# Mutating a nanobody against a YdaS/YdaT antitoxin

A tryptophan, set in a helix near a tyrosine, is the most distinctive residue of this site on the YdaS/YdaT antitoxin from Alteromonadales. The rest of the site is largely helical and mixes aliphatic, polar and charged side chains. The binder is a nanobody of 125 residues. Nothing here is measured in a laboratory: a model predicts every structure and judges every effect.

Target sequence: MNNIAKAVKIYGGQTKLGNALGVKQASVWDWMNKYGQAPAKYITRISELTNGQVTIDELLADHVKTDKESAA

Starting nanobody: QVQLVETGGGLVQAGGSLRLSCAASGRTFSSYTIAWFRQAPGTEREFVALILSDGTTAYADSVKGRFVISRDNDKNMAYLQMNSLKSEDTAIYYCGARDSDAYGNLFSSSDYDYWGQGTQVTVSS

Predicted structure:
């Protein structure tokens, strides 16, 4: 499970996180399932919304892995 | 599109300091993730440091505690303060930029779309 998926679970769902960030639920779904990462633009705010339970470093770590590595 | 120019390189003794600058022109600088990479002869570009559009930073383990990346969005500038320099820091240093909403590997040089020409840093012992 990538760290953006952990953040979605902790915050209470894709729609709830999307609303807090000003993005569509479909974008959050793409982060979790298509790209395996949240864009850098949102990393700090996502960590804040989880009260640091998913750290900035953890969300940045999603950017090291490839989609193949995450999906396989 | 954005154009990048690095300055501030030079020759310095081990233990010394240098400050590199990355000047940007073109589109709004504040929408980019900025990173410094370095390349020694016979190697690939190595990640050094990045700074997100909101000022959040990350560093390679080899430079953590010695280098500080910063940005000034009003001036379209990014900086790399390099302290306690070692001979292994000798390289050409490049600044790169990518859109902050893009996907990919923030730590891979292949995922940065815009590059400066590089500035040589040489650390003598």
């Amino acid at each position: 499970m990538n760290n953006i998926a952990k953040a979605v679970k902790i915050y209470g769902g894709q729609t709830k996180l999307g609303n807090a960030l000003g993005v569509k639920q479909a974008s959050v779904w793409d982060w979790m399932n298509k790209y395996g990462q949240a864009p850098a633009k949102y990393i700090t705010r996502i960590s804040e919304l989880t009260n640091g339970q998913v750290t900035i470093d953890e969300l940045l770590a999603d950017h090291v892995k490839t989609d193949k590595e995450s999906a396989a | 599109q954005v154009q990048l120019v690095e300055t501030g390189g030079g020759l310095v003794q081990a233990g010394g300091s240098l400050r590199l600058s990355c000047a940007a022109s073109g589109r709004t600088f504040s929408s980019y993730t900025i990173a410094w990479f370095r390349q020694a002869p016979g190697t690939e570009r190595e990640f050094v440091a990045l700074i997100l559009s909101d000022g959040t930073t990350a560093y390679a383990d080899s430079v953590k505690g010695r280098f500080v990346i910063s940005r000034d969005n009003d001036k379209n500038m990014a900086y790399l303060q390099m302290n306690s320099l070692k001979s292994e820091d000798t390289a050409i240093y490049y600044c790169g930029a990518r859109d902050s909403d893009a996907y990919g590997n923030l730590f891979s040089s292949s995922d940065y779309d815009y590059w400066g020409q590089g500035t040589q840093v040489t650390v003598s012992s």

Numbering runs sequentially along each chain, without an antibody scheme. The nanobody's CDR2 meets target T44 and I56, while its CDR3 spans the surface from target W31 to V64. Every mutation is in the nanobody, and each variant is made from and compared with the current lead, initially the starting design.

## D54->L + T56->S

In CDR2, D54 and T56 both hydrogen-bond to target T44, and T56 also contacts target I56. The variant outperforms the start in silico by a wide margin and becomes the current lead.

L54 rests against T44, and S56 keeps both of threonine's interactions. The pose shifts: binder L52 reaches target I43, binder D101 forms a salt bridge with target K41, and binder F107 leaves target H63. Replacing a charge with a nonpolar contact may help, but neither mutation can be credited separately.

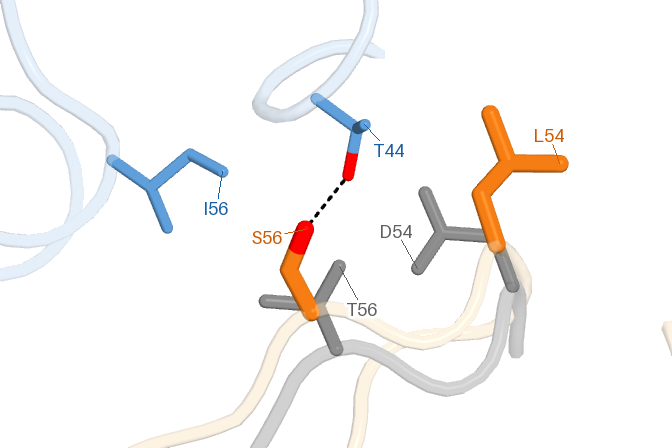
D54->L + T56->S beside T44 and I56, with old side chains in gray, new ones in orange and target residues in blue. These views use one predicted model apiece and draw its polar contacts as dashes; the text goes by what most predictions agree on, which may be fewer bonds.

## T33->A + T57->K + Y103->L

T33 in CDR1 and T57 in CDR2 only graze target A40 and D57, respectively. Y103 in CDR3 hydrogen-bonds to target W31 and lies against W31, Y35, Q37 and P39. Predicted binding is sharply reduced, and the model cannot place the nanobody with confidence. Losing the well-engaged ring is a plausible cause, although the other mutations may contribute.

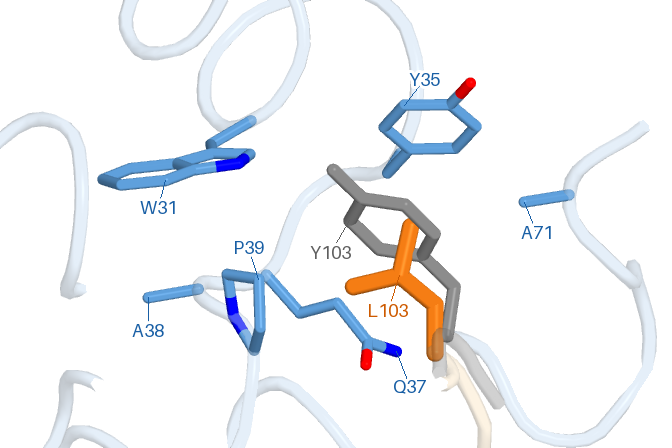
Y103->L with target W31, Y35, Q37 and P39.

## N105->I

N105 in CDR3 sits against target H63. The mutation is predicted to be highly damaging. Yet isoleucine touches target H63, V64 and K65, and binder L106 and F107 gain interactions with H63. These additions do not explain the result; the position may simply suit a polar amide better than a branched hydrocarbon.

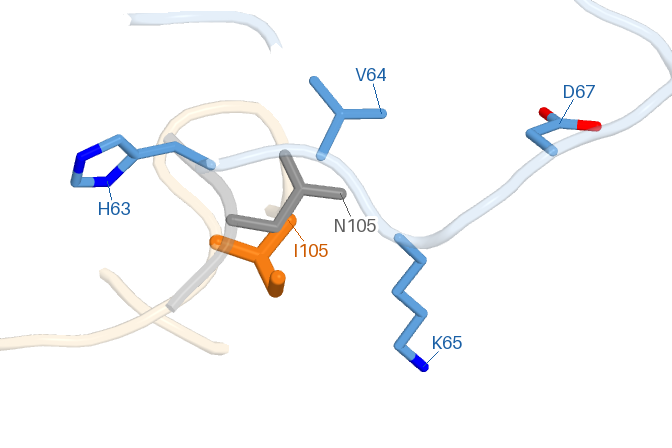
N105->I near target H63, V64, K65 and D67.

## S56->H + F107->L

Binder S56 hydrogen-bonds to target T44 and contacts target I56, while F107 in CDR3 covers target L60 and V64. The pair is expected to reduce affinity.

Histidine stays against I56 but hydrogen-bonds to target D57 instead of T44, and L107 reaches only V64. Binder G104 loses its hydrogen bond to target H63, while binder L106 gains one and leaves target A40. Either mutation could be responsible.

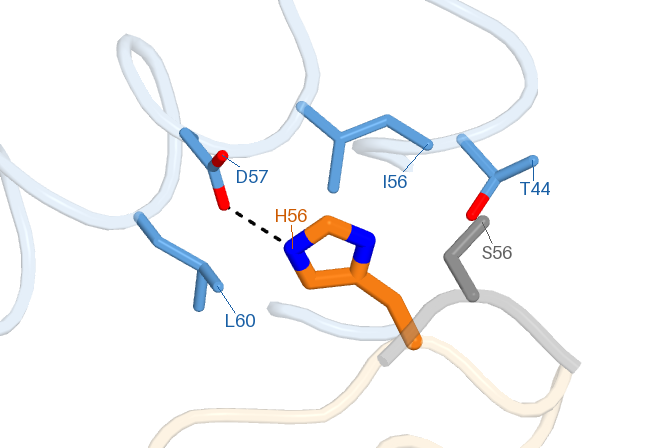
S56->H among target T44, I56, D57 and L60.

## Y103->F

This mutation removes only the hydroxyl from Y103, the residue that hydrogen-bonds to target W31. Predicted binding is essentially unchanged, and the current lead stands. Phenylalanine loses that bond but still meets target W31, Y35, Q37 and P39, suggesting that the ring supplies most of what this position contributes.

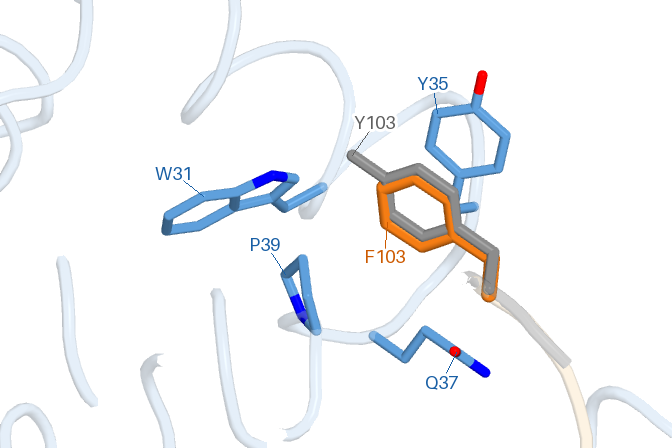
Y103->F against target W31, Y35, Q37 and P39.

## L52->I

L52 in CDR2 touches two aliphatic target residues, I43 and L60. With its isomer in place, the nanobody is less likely to bind, by the model.

Isoleucine keeps I43 but exchanges L60 for target A40. Binder S56 loses its hydrogen bond to target T44, and binder L106 leaves A40, although L106 and F107 gain interactions with target H63. Branching nearer the backbone probably fits this hydrophobic surface less well.

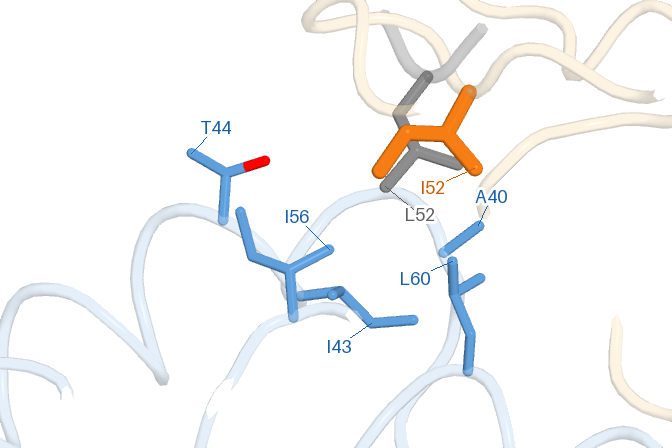
L52->I with target A40, I43, T44, I56 and L60.

## T57->I + L106->P + F107->N

Binder T57 lies at the edge of the interface, near target D57. In CDR3, L106 contacts target A40 and H63, and F107 contacts target L60 and V64. The variant severely underperforms in silico and has no reliable pose. Proline restricts the backbone and asparagine offers a polar group to a hydrophobic patch, so there are several possible causes.

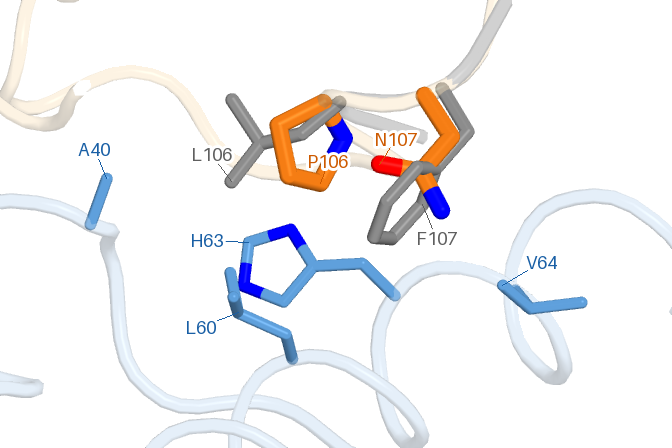
L106->P + F107->N laid onto the earlier design's pose, beside target A40, L60, H63 and V64.

## L52->V + S53->N

Binder L52 spans target I43 and L60, while its CDR2 neighbor S53 just brushes target K41. Predicted binding is reduced.

Valine contacts only target A40, which binder L106 leaves, and N53 stays marginal to A40 and K41. As with isoleucine, an early-branching side chain at 52 fails to reach L60, though asparagine may share the blame.

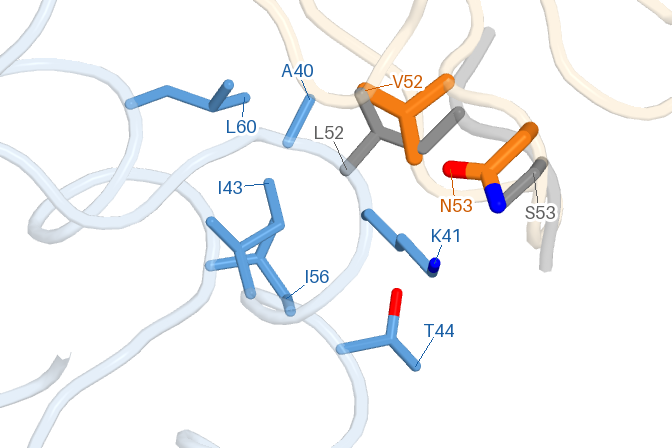
L52->V + S53->N near target A40, K41, I43 and L60.

## S100->D + Y103->R

S100 in CDR3 makes backbone-to-backbone hydrogen bonds with target A40 and K41 and rests against K41. Binder Y103 occupies the patch around target W31. Introducing the two charges is expected to reduce affinity greatly, and no dependable pose emerges. Arginine may be a poor substitute for the ring, or aspartate may disturb the backbone pairing.

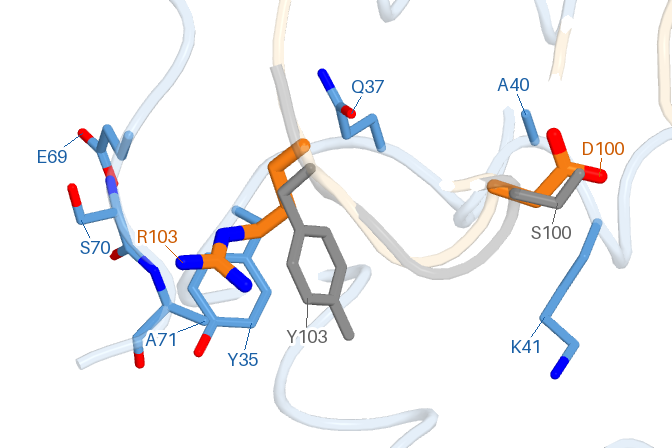
S100->D + Y103->R with target Y35, Q37, A40 and K41.

## S100->P

Here S100, with its backbone bonds to target A40 and K41, changes alone. The mutation is predicted to be damaging. Proline keeps the bond and the contact with K41 but loses the bond to A40. Its backbone nitrogen has no hydrogen to donate, which probably accounts for the incomplete pairing.

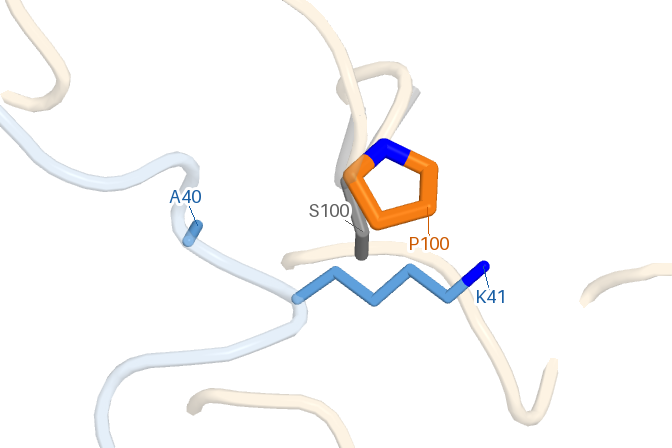
S100->P beside target A40 and K41.

## F107->E

Binder F107 lies across target L60 and V64. With glutamate there, the nanobody is far less likely to bind, by the model, and its placement becomes uncertain. A carboxylate next to two aliphatic side chains would give up water without finding a partner, a likely reason for so large an effect.

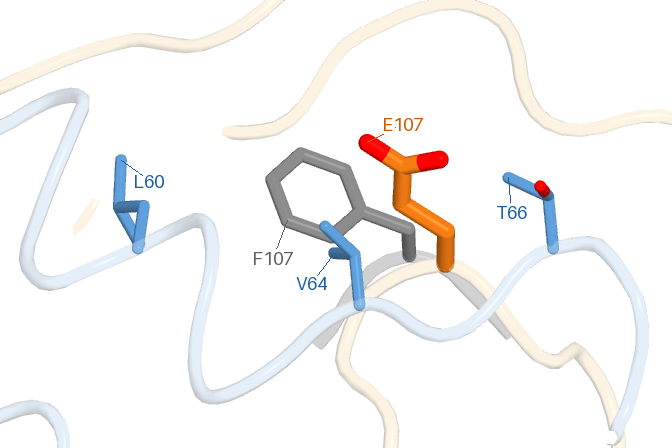
F107->E near target L60, V64 and T66.

## L52->I + L54->A

These CDR2 leucines contact target I43 and L60 (L52) and target T44 (L54). The variant underperforms the current lead in silico.

I52 again trades L60 for target A40, while alanine still touches T44. Binder D101 loses its salt bridge to target K41, binder L106 leaves A40, and binder F107 reaches target H63. Since L52->I is unfavorable alone, the effect of alanine remains unclear.

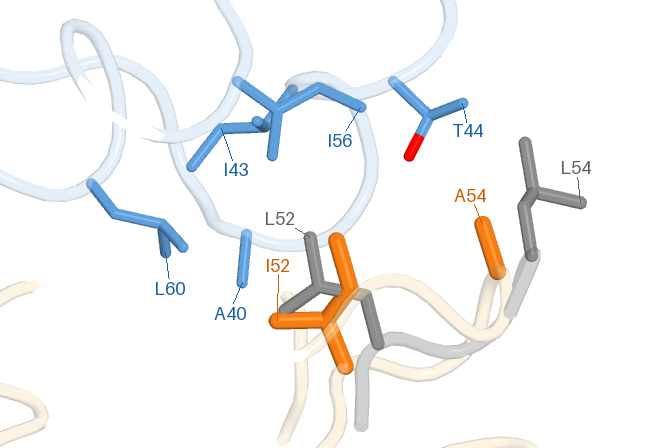
L52->I + L54->A with target A40, I43, T44 and L60.

## G104->N

G104 in CDR3 hydrogen-bonds through its backbone to target Q37 and H63. Adding a side chain sharply reduces predicted binding and leaves the pose unresolved. Glycine needs little room and permits unusual backbone angles, either of which may help the loop settle here.

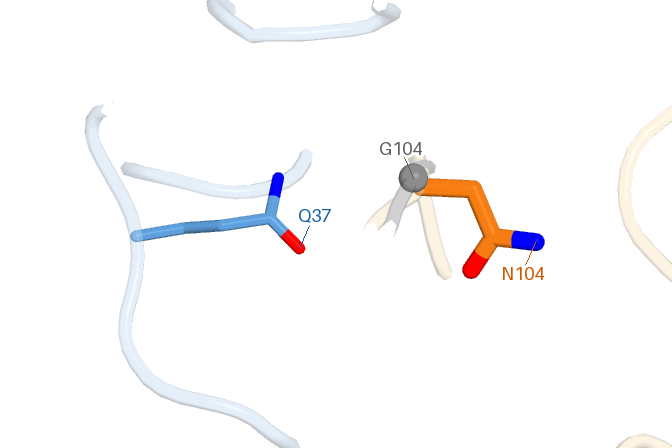
G104->N beside target Q37.

## L106->V

Binder L106 leans on target A40 and H63. Shortening it to valine is expected to enhance affinity substantially, and this variant becomes the current lead.

Valine makes only glancing contact with target A40, L60 and H63, so the contacts do not explain the gain. The smaller side chain may relieve crowding or steady the conformation of CDR3.

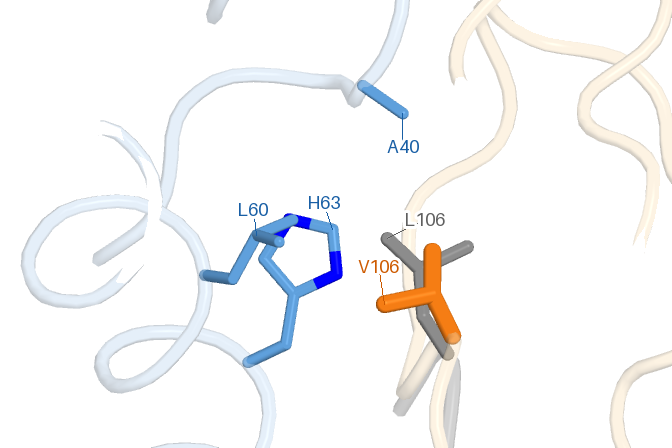
L106->V among target A40, L60 and H63.

## Y103->L + G104->N

Binder Y103 engages target W31, Y35, Q37 and P39, and G104 bonds to target Q37 and H63. On the valine-bearing lead, the pair is predicted to be damaging.

Leucine retains Y35, Q37 and P39 but loses W31. Asparagine keeps both backbone bonds, and binder V106 settles against H63. A pose survives here, unlike in earlier variants carrying either mutation, perhaps because V106 makes the loop more forgiving. The missing W31 contact may contribute to the decline.

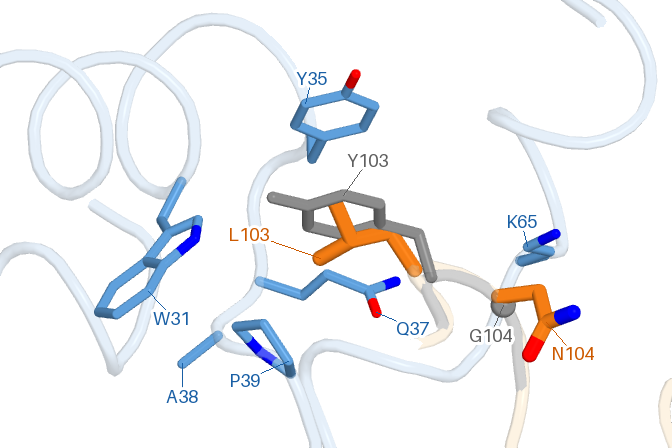
Y103->L + G104->N with target W31, Y35, Q37 and P39.

## S53->D

Binder S53 has only marginal contact with target K41. Aspartate in its place is expected to reduce affinity. Despite the nearby positive charge, it forms no salt bridge and merely skirts target A40 and K41, while binder V106 gains a backbone hydrogen bond to target H63. The contacts offer no clear explanation, though an unpaired charge may be costly.

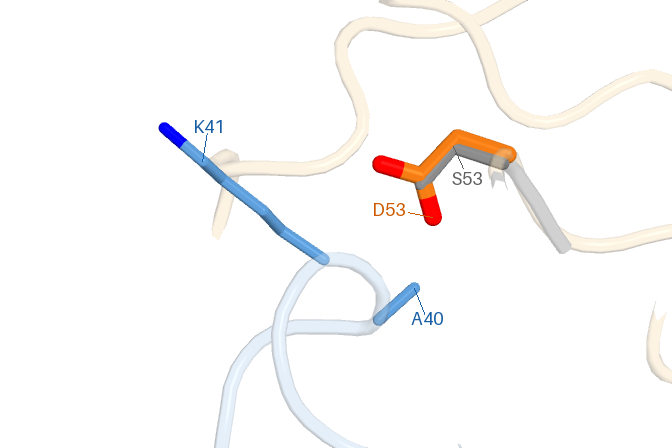
S53->D near target A40 and K41.

## A102->V + Y103->F + F107->L

In CDR3, A102 grazes target P39, Y103 bonds to target W31 and covers the surrounding patch, and F107 contacts target L60 and V64. Predicted binding is improved, and the variant becomes the current lead.

V102 lightly touches target P39 and A40, and F103 keeps the ring contacts without the hydrogen bond. L107 retains only V64, but binder L50 now meets L60, and binder V106 rests on target H63. Y103->F alone was neutral on an earlier lead, and the other two mutations are never isolated, so the gain belongs to the combination.

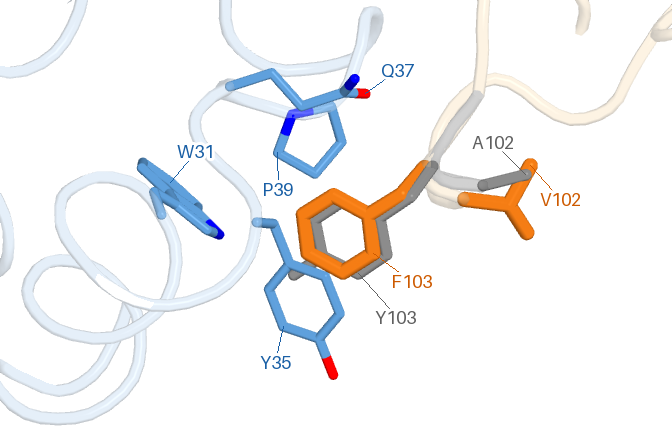
A102->V + Y103->F against target W31, Y35, Q37 and P39.

## The resulting design

The best design carries D54->L + T56->S + A102->V + Y103->F + L106->V + F107->L. It far outperforms the start in silico, and its interface is predicted with confidence.

Final nanobody: QVQLVETGGGLVQAGGSLRLSCAASGRTFSSYTIAWFRQAPGTEREFVALILSLGSTAYADSVKGRFVISRDNDKNMAYLQMNSLKSEDTAIYYCGARDSDVFGNVLSSSDYDYWGQGTQVTVSS

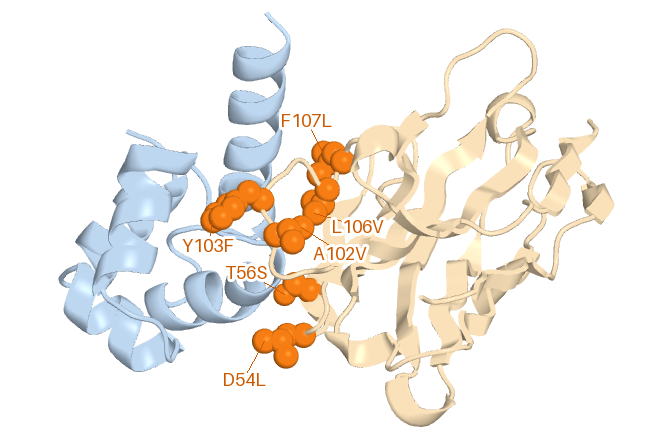
The final complex, with the target in pale blue, the nanobody in pale orange and side chains that differ from the start as orange spheres.

## What the target asks of a binder

In CDR3, the predictions favor an aromatic ring at 103 against target W31, Y35, Q37 and P39, with the hydroxyl optional. They favor serine at 100, whose backbone pairs with target A40 and K41, and glycine at 104, bonded to target Q37 and H63. In the final model, binder D101 forms a salt bridge with target K41, and binder N105 hydrogen-bonds to target D67. Valine is preferred to leucine at 106, and 107 suits a hydrophobic side chain facing target V64.

In CDR2, the predictions favor leucine at 52 against target I43, serine at 53, and the pairing of L54 with S56 around target T44. Binder L50 covers target L60 in the final model.

The predictions argue against early branching at 52, aspartate at 53, proline at 100, asparagine at 104, isoleucine at 105 and glutamate at 107. Added contacts are an unreliable guide on this surface, where the fit of each side chain appears to matter more than how much of the target it touches.